Interviewer: The target is a bacterial four helix bundle protein.

Target sequence: MKIERFEDIKAWQEARVLVKMIYNATRSDRDFTGDYRFREQIQGASVSIMSNIAEGFSRRTTKEFVQFLFIAKGSVAEVQSQLYVALDQSYINGEKFDEFYSQSDEVARLISGFISYVLNKDKPHEPQERNKLKQLNELNKPEMLKEPK

Starting binder sequence: MTVAERMEYEFRAYRNIYEQYRGDFTPEEKADFEAFKAAYEKGEEAEFRRAFDKALDAFERVELRFDAR

A model of the two together, with the target as the first chain:
């Protein structure tokens, strides 16, 4: 699939899966639902992953794109920290924690690979780095990745 | 979102990454984080922007080294 829209980005698609998991969890446990401030914080952090990937895709320069992708990765880290809180408060059980944390790790990995791809596209690549980027491109292939103007 | 709210969001994102991956930062890159934290605490937008740009450059080097492993 060609990367023509932000919805084509694998990192965005997997972030969307994580957001669905979190929203479902916030509605599945009475105590979680009732913790309004924490619920809003984890929901907002998860949505910000999607938002920052999409906004970065719309930017004209590599530097701006990377900055938004970095912010998205920071939002994944925030969700990961908050998942420990949800576990400790028994809002989610260990099985759900492992599932959500594993999904968040996949999102972070996809974002990191995409950042590296974008950064390496702006300069000469060594062969082994090019092989890594070709593999990651199958997962995160935005057609709009362009050299800085 | 206000300027102050955006700065807090950006600093929090960087701090979360830094804390999770601290072992992958060099001493110079850790110093860049400390300078960024100090700039954030002062609250002045132009200083924050310069410090964030420098901190982001440090993180980009961390990402490229991690991928090379």
């Amino acid at each position: 699939m060609k990367i023509e829209r932000f919805e084509d980005i694998k990192a965005w698609q997997e972030a969307r899966v994580l957001v669905k998991m979190i929203y479902n969890a916030t509605r599945s446990d009475r105590d979680f639902t009732g913790d309004y401030r924490f619920r809003e914080q984890i929901q907002g952090a998860s949505v910000s992953i999607m938002s920052n990937i999409a906004e970065g895709f719309s930017r004209r320069t590599t530097k701006e794109f990377v900055q938004f992708l970095f912010i998205a990765k920071g939002s994944v880290a925030e969700v990961q920290s908050q998942l420990y809180v949800a576990l400790d408060q028994s809002y989610i059980n260990g099985e759900k924690f492992d599932e959500f944390y594993s999904q968040s790790d996949e999102v972070a990995r996809l974002i990191s690979g995409f950042i590296s791809y974008v950064l390496n596209k702006d300069k000469p690549h060594e062969p082994q780095e090019r092989n890594k980027l070709k593999q990651l491109n199958e997962l995160n292939k935005p057609e709009m990745l362009k050299e800085p103007k | 979102m206000t300027v102050a709210e955006r700065m807090e969001y950006e600093f929090r994102a960087y701090r979360n990454i830094y804390e999770q991956y601290r072992g992958d930062f060099t001493p110079e890159e850790k110093a860049d984080f400390e300078a960024f934290k100090a700039a954030y605490e002062k609250g002045e937008e132009a200083e924050f922007r310069r410090a964030f740009d420098k901190a982001l450059d440090a993180f980009e080097r961390v990402e490229l080294r991690f991928d090379a492993r």

Designer: Every structure and effect here is computed rather than measured, with effects coming from comparisons of predicted interfaces.

Interviewer: What happens with glutamate in place of the binder's Arg49, on helix 3, and valine in place of its terminal Arg69?

Designer: That mutant underperforms in silico, so the start remains the working design. Arg49 only grazes the target's Gln67, and Arg69 has no stable partner. The mutant cannot be placed reliably on the target, and those sparse contacts don't explain why.

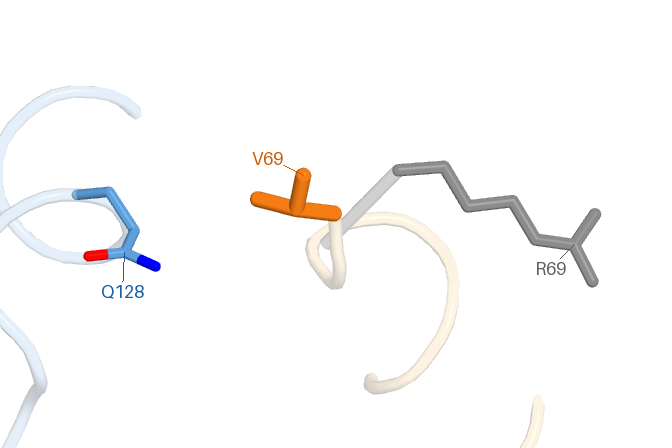
Valine (orange) in place of Arg69 (gray), overlaid on the earlier pose, with the target's Gln128 (blue). Only one of the repeated predictions is pictured each time, with dashes for its possible hydrogen bonds; only those that persist from model to model count as bonds in the text.

Interviewer: How about lysine in place of Asp53 and serine in place of Leu64, both on helix 3?

Designer: The pair is expected to reduce affinity and is dropped. Asp53 brushes the target's Lys63, while Leu64 rests against its Leu119. The new contacts are uncertain. Lysine could repel Lys63 and serine could forfeit a hydrophobic contact, but their effects can't be separated.

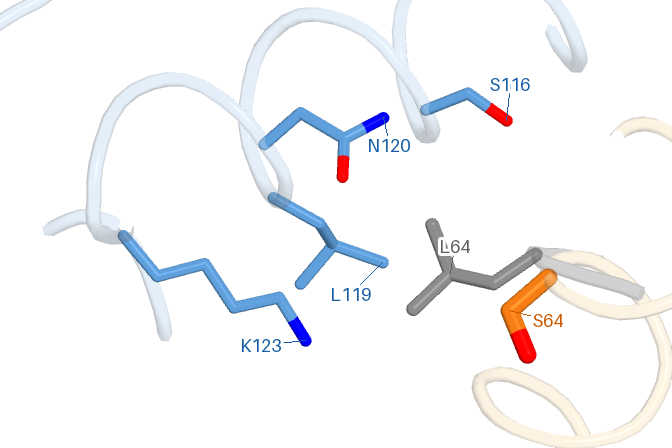
Serine in place of Leu64, overlaid on the earlier pose, with target residues Ser116, Leu119, Asn120 and Lys123.

Interviewer: And glutamate in place of Arg12, on helix 1?

Designer: This is expected to be a weaker binder, so arginine stays. Arg12 forms a salt bridge with the target's Glu78. The mutant has no dependable pose, but reversing the charge would plausibly turn attraction into repulsion.

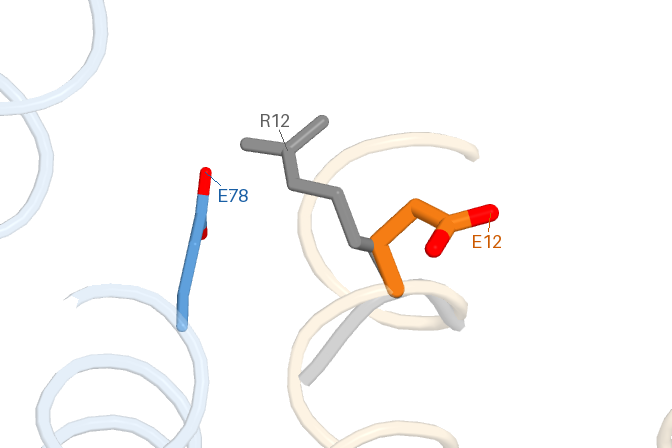
Glutamate in place of Arg12, overlaid on the earlier pose, with the target's Glu78.

Interviewer: What about tryptophan in place of Phe36, on helix 2, with aspartate in place of Glu63, on helix 3?

Designer: Together they underperform in silico, and neither is kept. Phe36 makes no consistent target contact, whereas Glu63 forms a salt bridge with the target's Lys73. How the mutant sits is unclear. Aspartate may be too short for the bridge, or the bulky tryptophan may disturb the binder's fold.

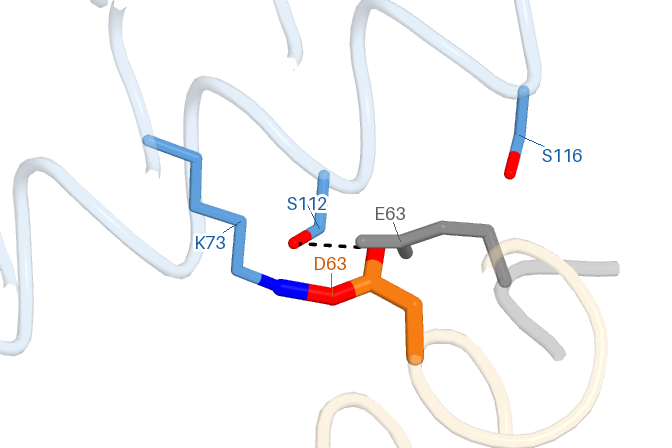
Aspartate in place of Glu63, with target residues Lys73, Ser112 and Ser116.

Interviewer: Suppose helix 1 has phenylalanine in place of Arg6, and helix 3 has valine in place of Phe59?

Designer: Affinity is expected to fall, so both are left behind. Arg6 lightly touches the target's Asn52, Phe68 and Ile71, and Phe59 lies against its Phe70 and Ile115. Valine might underfill that hydrophobic patch, though the mutant's placement is unresolved and either mutation could be responsible.

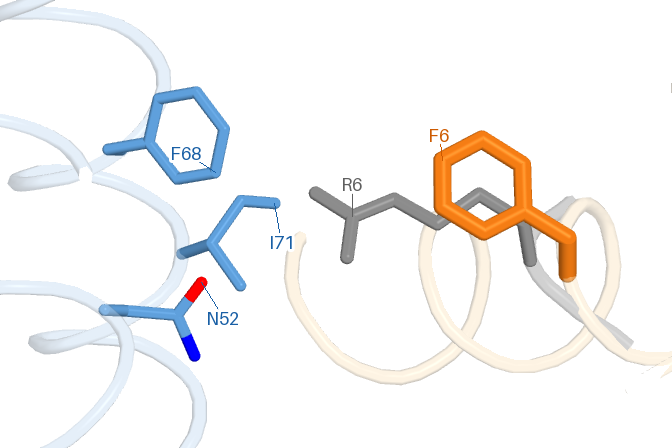
Phenylalanine in place of Arg6, overlaid on the earlier pose, with target residues Asn52, Phe68 and Ile71.

Interviewer: What does valine in place of Leu64 do alone?

Designer: It underperforms in silico, and leucine stays. Leu64 reaches the target's Leu119, while the mutant gives no trustworthy contacts. Valine is still hydrophobic, but like serine it is shorter and less suited to a helix, so reach or helix stability may matter.

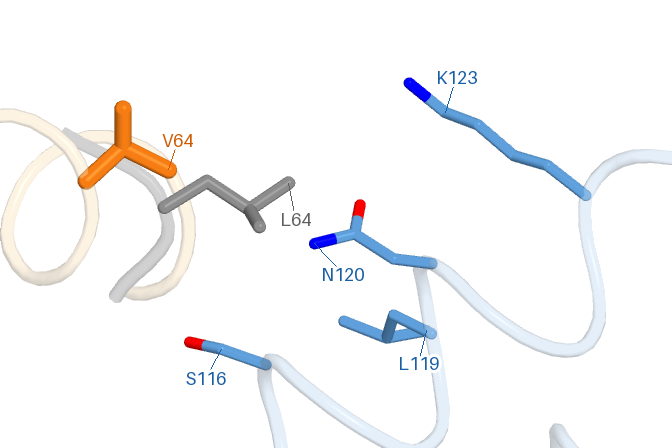
Valine in place of Leu64, with target residues Ser116, Leu119, Asn120 and Lys123.

Interviewer: And lysine in place of Asp67, near the end of helix 3?

Designer: That is expected to reduce affinity and is set aside. Asp67 sits against the target's Ser116 and makes a backbone hydrogen bond to its Lys132. Lysine's contacts are uncertain, but a long, positive side chain may fit this spot less well than a short acid.

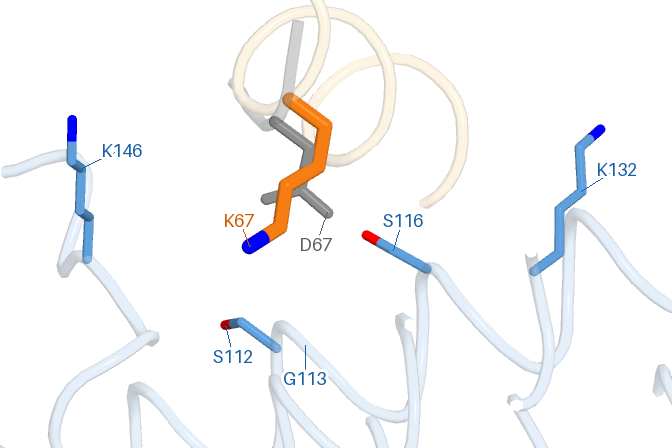
Lysine in place of Asp67, with target residues including Ser112, Ser116 and Lys132.

Interviewer: How does lysine in place of Arg12 fare alongside asparagine in place of Arg49?

Designer: The mutant is expected to be a weaker binder and isn't carried forward. Arg12 pairs with the target's Glu78 and Arg49 skims its Gln67, but neither replacement can be positioned confidently. Lysine keeps the charge, so arginine's forked hydrogen-bonding tip may matter, although the second mutation clouds that inference.

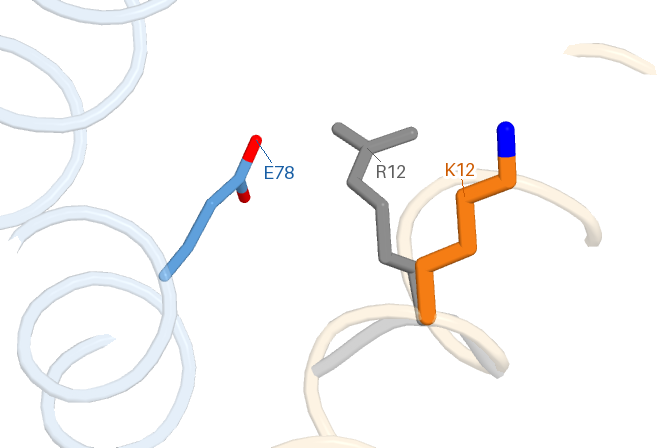
Lysine in place of Arg12, overlaid on the earlier pose, with the target's Glu78.

Interviewer: What about histidine in place of Tyr21, on helix 1?

Designer: It performs about the same in silico, leaving the working design unchanged. Tyrosine leans on the target's Lys73, while the smaller histidine ring only just reaches it. That suggests close packing here contributes little.

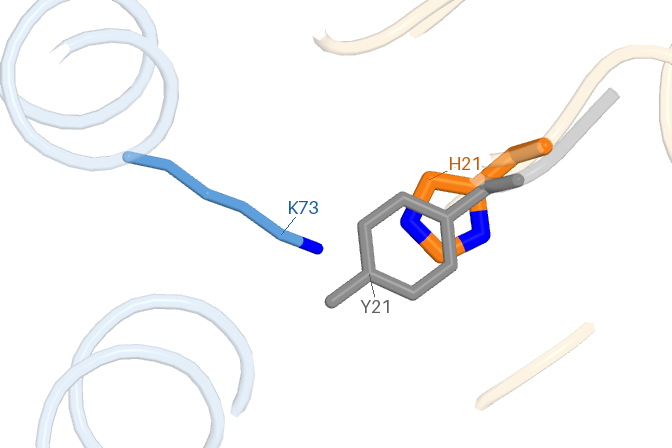
Histidine in place of Tyr21, with the target's Lys73.

Interviewer: And threonine in place of Glu63?

Designer: A weaker binder is expected, so glutamate remains. No clear bound arrangement emerges, but short, neutral threonine cannot reproduce the salt bridge to the target's Lys73, which is the likely cost.

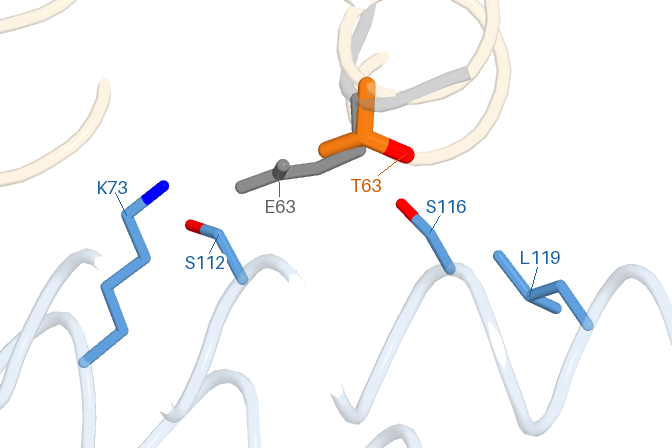
Threonine in place of Glu63, overlaid on the earlier pose, with target residues Lys73, Ser112, Ser116 and Leu119.

Interviewer: What comes of glutamine in place of Glu10, on helix 1?

Designer: It underperforms in silico and is dropped. Glu10 lies against the target's Ile71, and the mutant's pose is uncertain. Glutamine is nearly the same size, so that contact doesn't explain the result. The lost charge may matter in some other way.

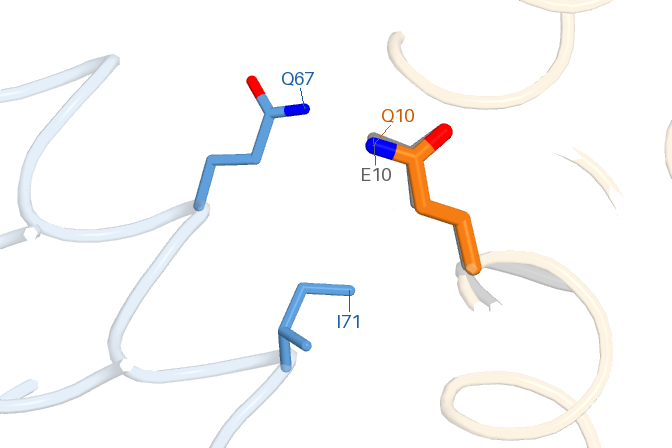
Glutamine in place of Glu10, overlaid on the earlier pose, with target residues Gln67 and Ile71.

Interviewer: On the same helix, what about glutamate in place of Asn16?

Designer: The mutation is expected to reduce affinity, so asparagine stays. Asn16 grazes the target's Gly74, Ala77 and Glu78. Without a reliable new pose, I can only infer that a longer, negative side chain might crowd that surface or repel Glu78.

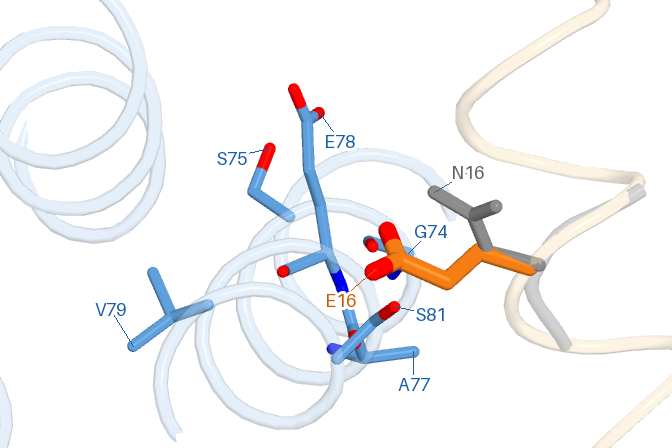
Glutamate in place of Asn16, overlaid on the earlier pose, with target residues including Gly74, Ala77 and Glu78.

Interviewer: How does histidine in place of Glu63 compare?

Designer: It underperforms the working design in silico and isn't kept. Its contacts are unresolved, but histidine offers the target's Lys73 no negative charge. Taken with threonine and, less cleanly, aspartate, this suggests the position needs both glutamate's charge and its length.

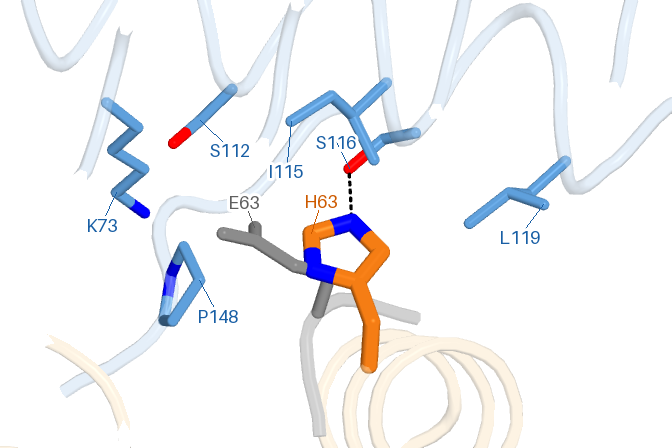
Histidine in place of Glu63, with target residues including Lys73, Ser112 and Ile115.

Interviewer: And glutamine in place of Asp53?

Designer: Reduced affinity is expected, and aspartate is retained. Asp53 makes only glancing contact with the target's Lys63, and the mutant has no convincing placement. Both glutamine and the earlier lysine remove a negative charge, so attraction to Lys63 may count even at a distance.

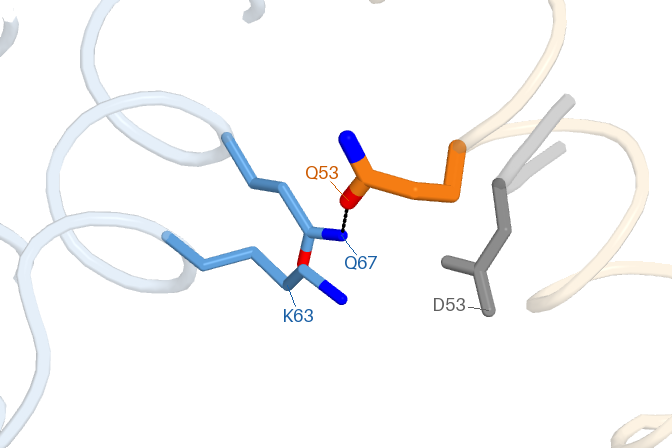
Glutamine in place of Asp53, with target residues Lys63 and Gln67.

Interviewer: What about valine in place of Ile17, on helix 1, with methionine in place of Leu56, on helix 3?

Designer: This mutant outperforms in silico and becomes the working design. Ile17 contacts the target's Phe70, Lys73 and Gly74, and valine keeps Phe70 and Lys73. Methionine retains leucine's contacts with the target's Gln67 and Phe70 and adds Val66. The binder's Asp53 also gains a hydrogen bond to Gln67. A smaller side chain and a more flexible one may let the helices settle better, but neither can be credited alone.

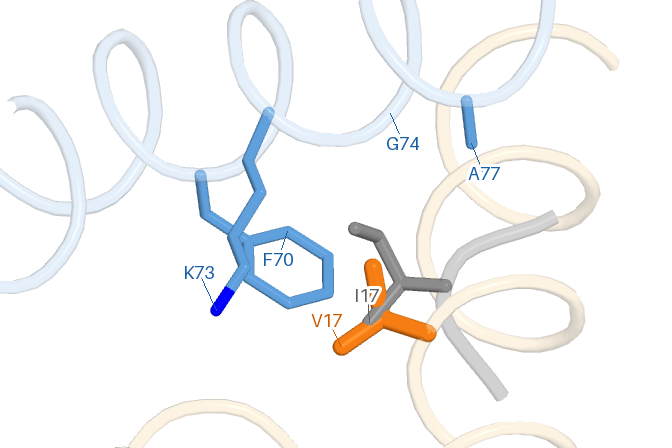
Valine in place of Ile17, with target residues Phe70, Lys73, Gly74 and Ala77.

Interviewer: On that design, what does leucine in place of Asp67 do?

Designer: It is expected to reduce affinity, so aspartate stays. Asp67 rests on the target's Ser116, whereas leucine merely brushes Ser116 and Lys132. As with lysine, the inference is that this polar patch prefers a compact, acidic side chain.

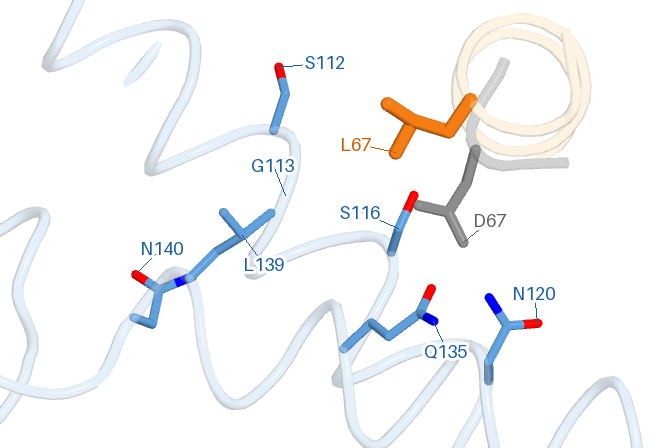
Leucine in place of Asp67, with target residues including Ser112, Ser116 and Asn120.

Interviewer: And glycine in place of Ala13, on helix 1?

Designer: This is expected to be a much stronger binder, and it becomes the working design. Alanine presses on the target's Ile71, while glycine only skims its Phe70 and Gly74. The binder's Tyr14, Asn16 and Met56 gain packing against the target's Ile71, Gly74 and Lys63, respectively. In exchange, its Val17 and Met56 lose their packing with Phe70, and its Asp53 loses the hydrogen bond to the target's Gln67. Glycine usually destabilizes a helix, but removing the methyl group may let this one seat more closely against the target.

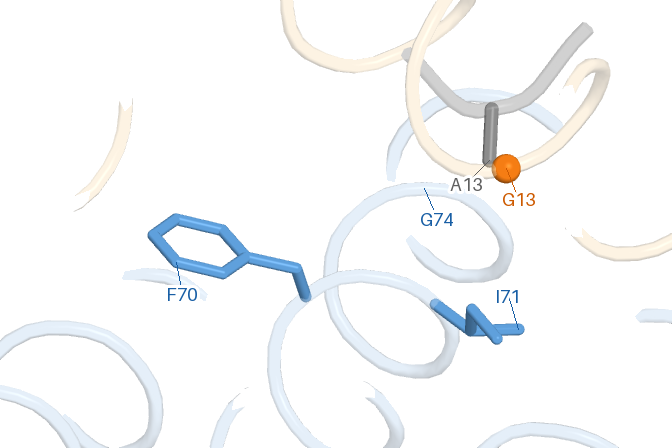
Glycine in place of Ala13, with target residues Phe70, Ile71 and Gly74.

Interviewer: What happens with threonine in place of Met56?

Designer: It is expected to enhance affinity and is carried forward. Like methionine, threonine nestles against the target's Lys63 and Gln67, but it also forms a hydrogen bond to Gln67. The binder's Asp53 regains its own bond to that glutamine, and its Glu10 picks up packing against the target's Ile71. A small hydroxyl-bearing side chain seems well matched to these polar neighbors.

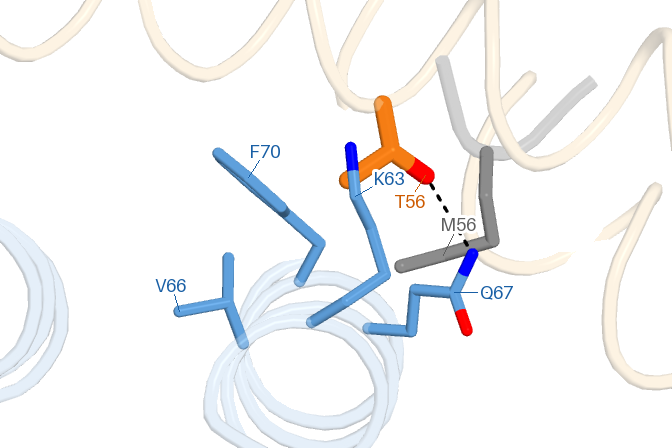
Threonine in place of Met56, with target residues Lys63, Val66, Gln67 and Phe70.

Interviewer: Which design ranks best overall?

Designer: The one with glycine in place of Ala13, valine in place of Ile17 and threonine in place of Leu56. It far outperforms the start in silico, and its interface is predicted with confidence.

Final sequence: MTVAERMEYEFRGYRNVYEQYRGDFTPEEKADFEAFKAAYEKGEEAEFRRAFDKATDAFERVELRFDAR

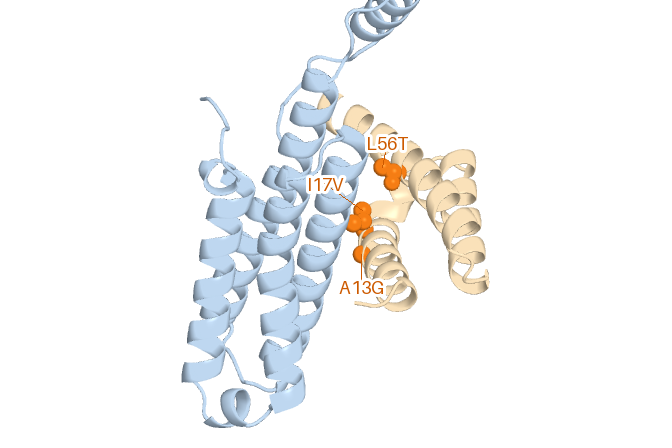
The final complex, with the target pale blue, the binder pale orange and the changed positions 13, 17 and 56 as orange spheres.

Interviewer: So what does this target want from a binder?

Designer: The predictions favor two helices covering the target's Phe70 and Ile71, with polar partners around them. The binder's aromatic Tyr9, Tyr14 and Phe59 cover that patch, though no mutant isolates their contributions.

On helix 1, the clearest preference is for glycine over alanine at position 13. The predictions also favor glutamate at 10, arginine at 12, although its initial salt bridge isn't among the final contacts, and asparagine at 16, which ends up hydrogen bonded to the backbone of the target's Gly74. Valine fits at 17, without separate evidence of benefit, and 21 accepts tyrosine or histidine.

On helix 3, they favor aspartate at 53 and threonine at 56 for hydrogen bonds to the target's Gln67, glutamate at 63 for its Lys73 and Ser112, leucine at 64 for its Leu119, and aspartate at 67 for its Ser116. They argue against removing the binder's negative charges at 10, 53, 63 or 67, placing glutamate at 12 or 16 near the target's Glu78, and shortening the hydrophobic side chain at 64.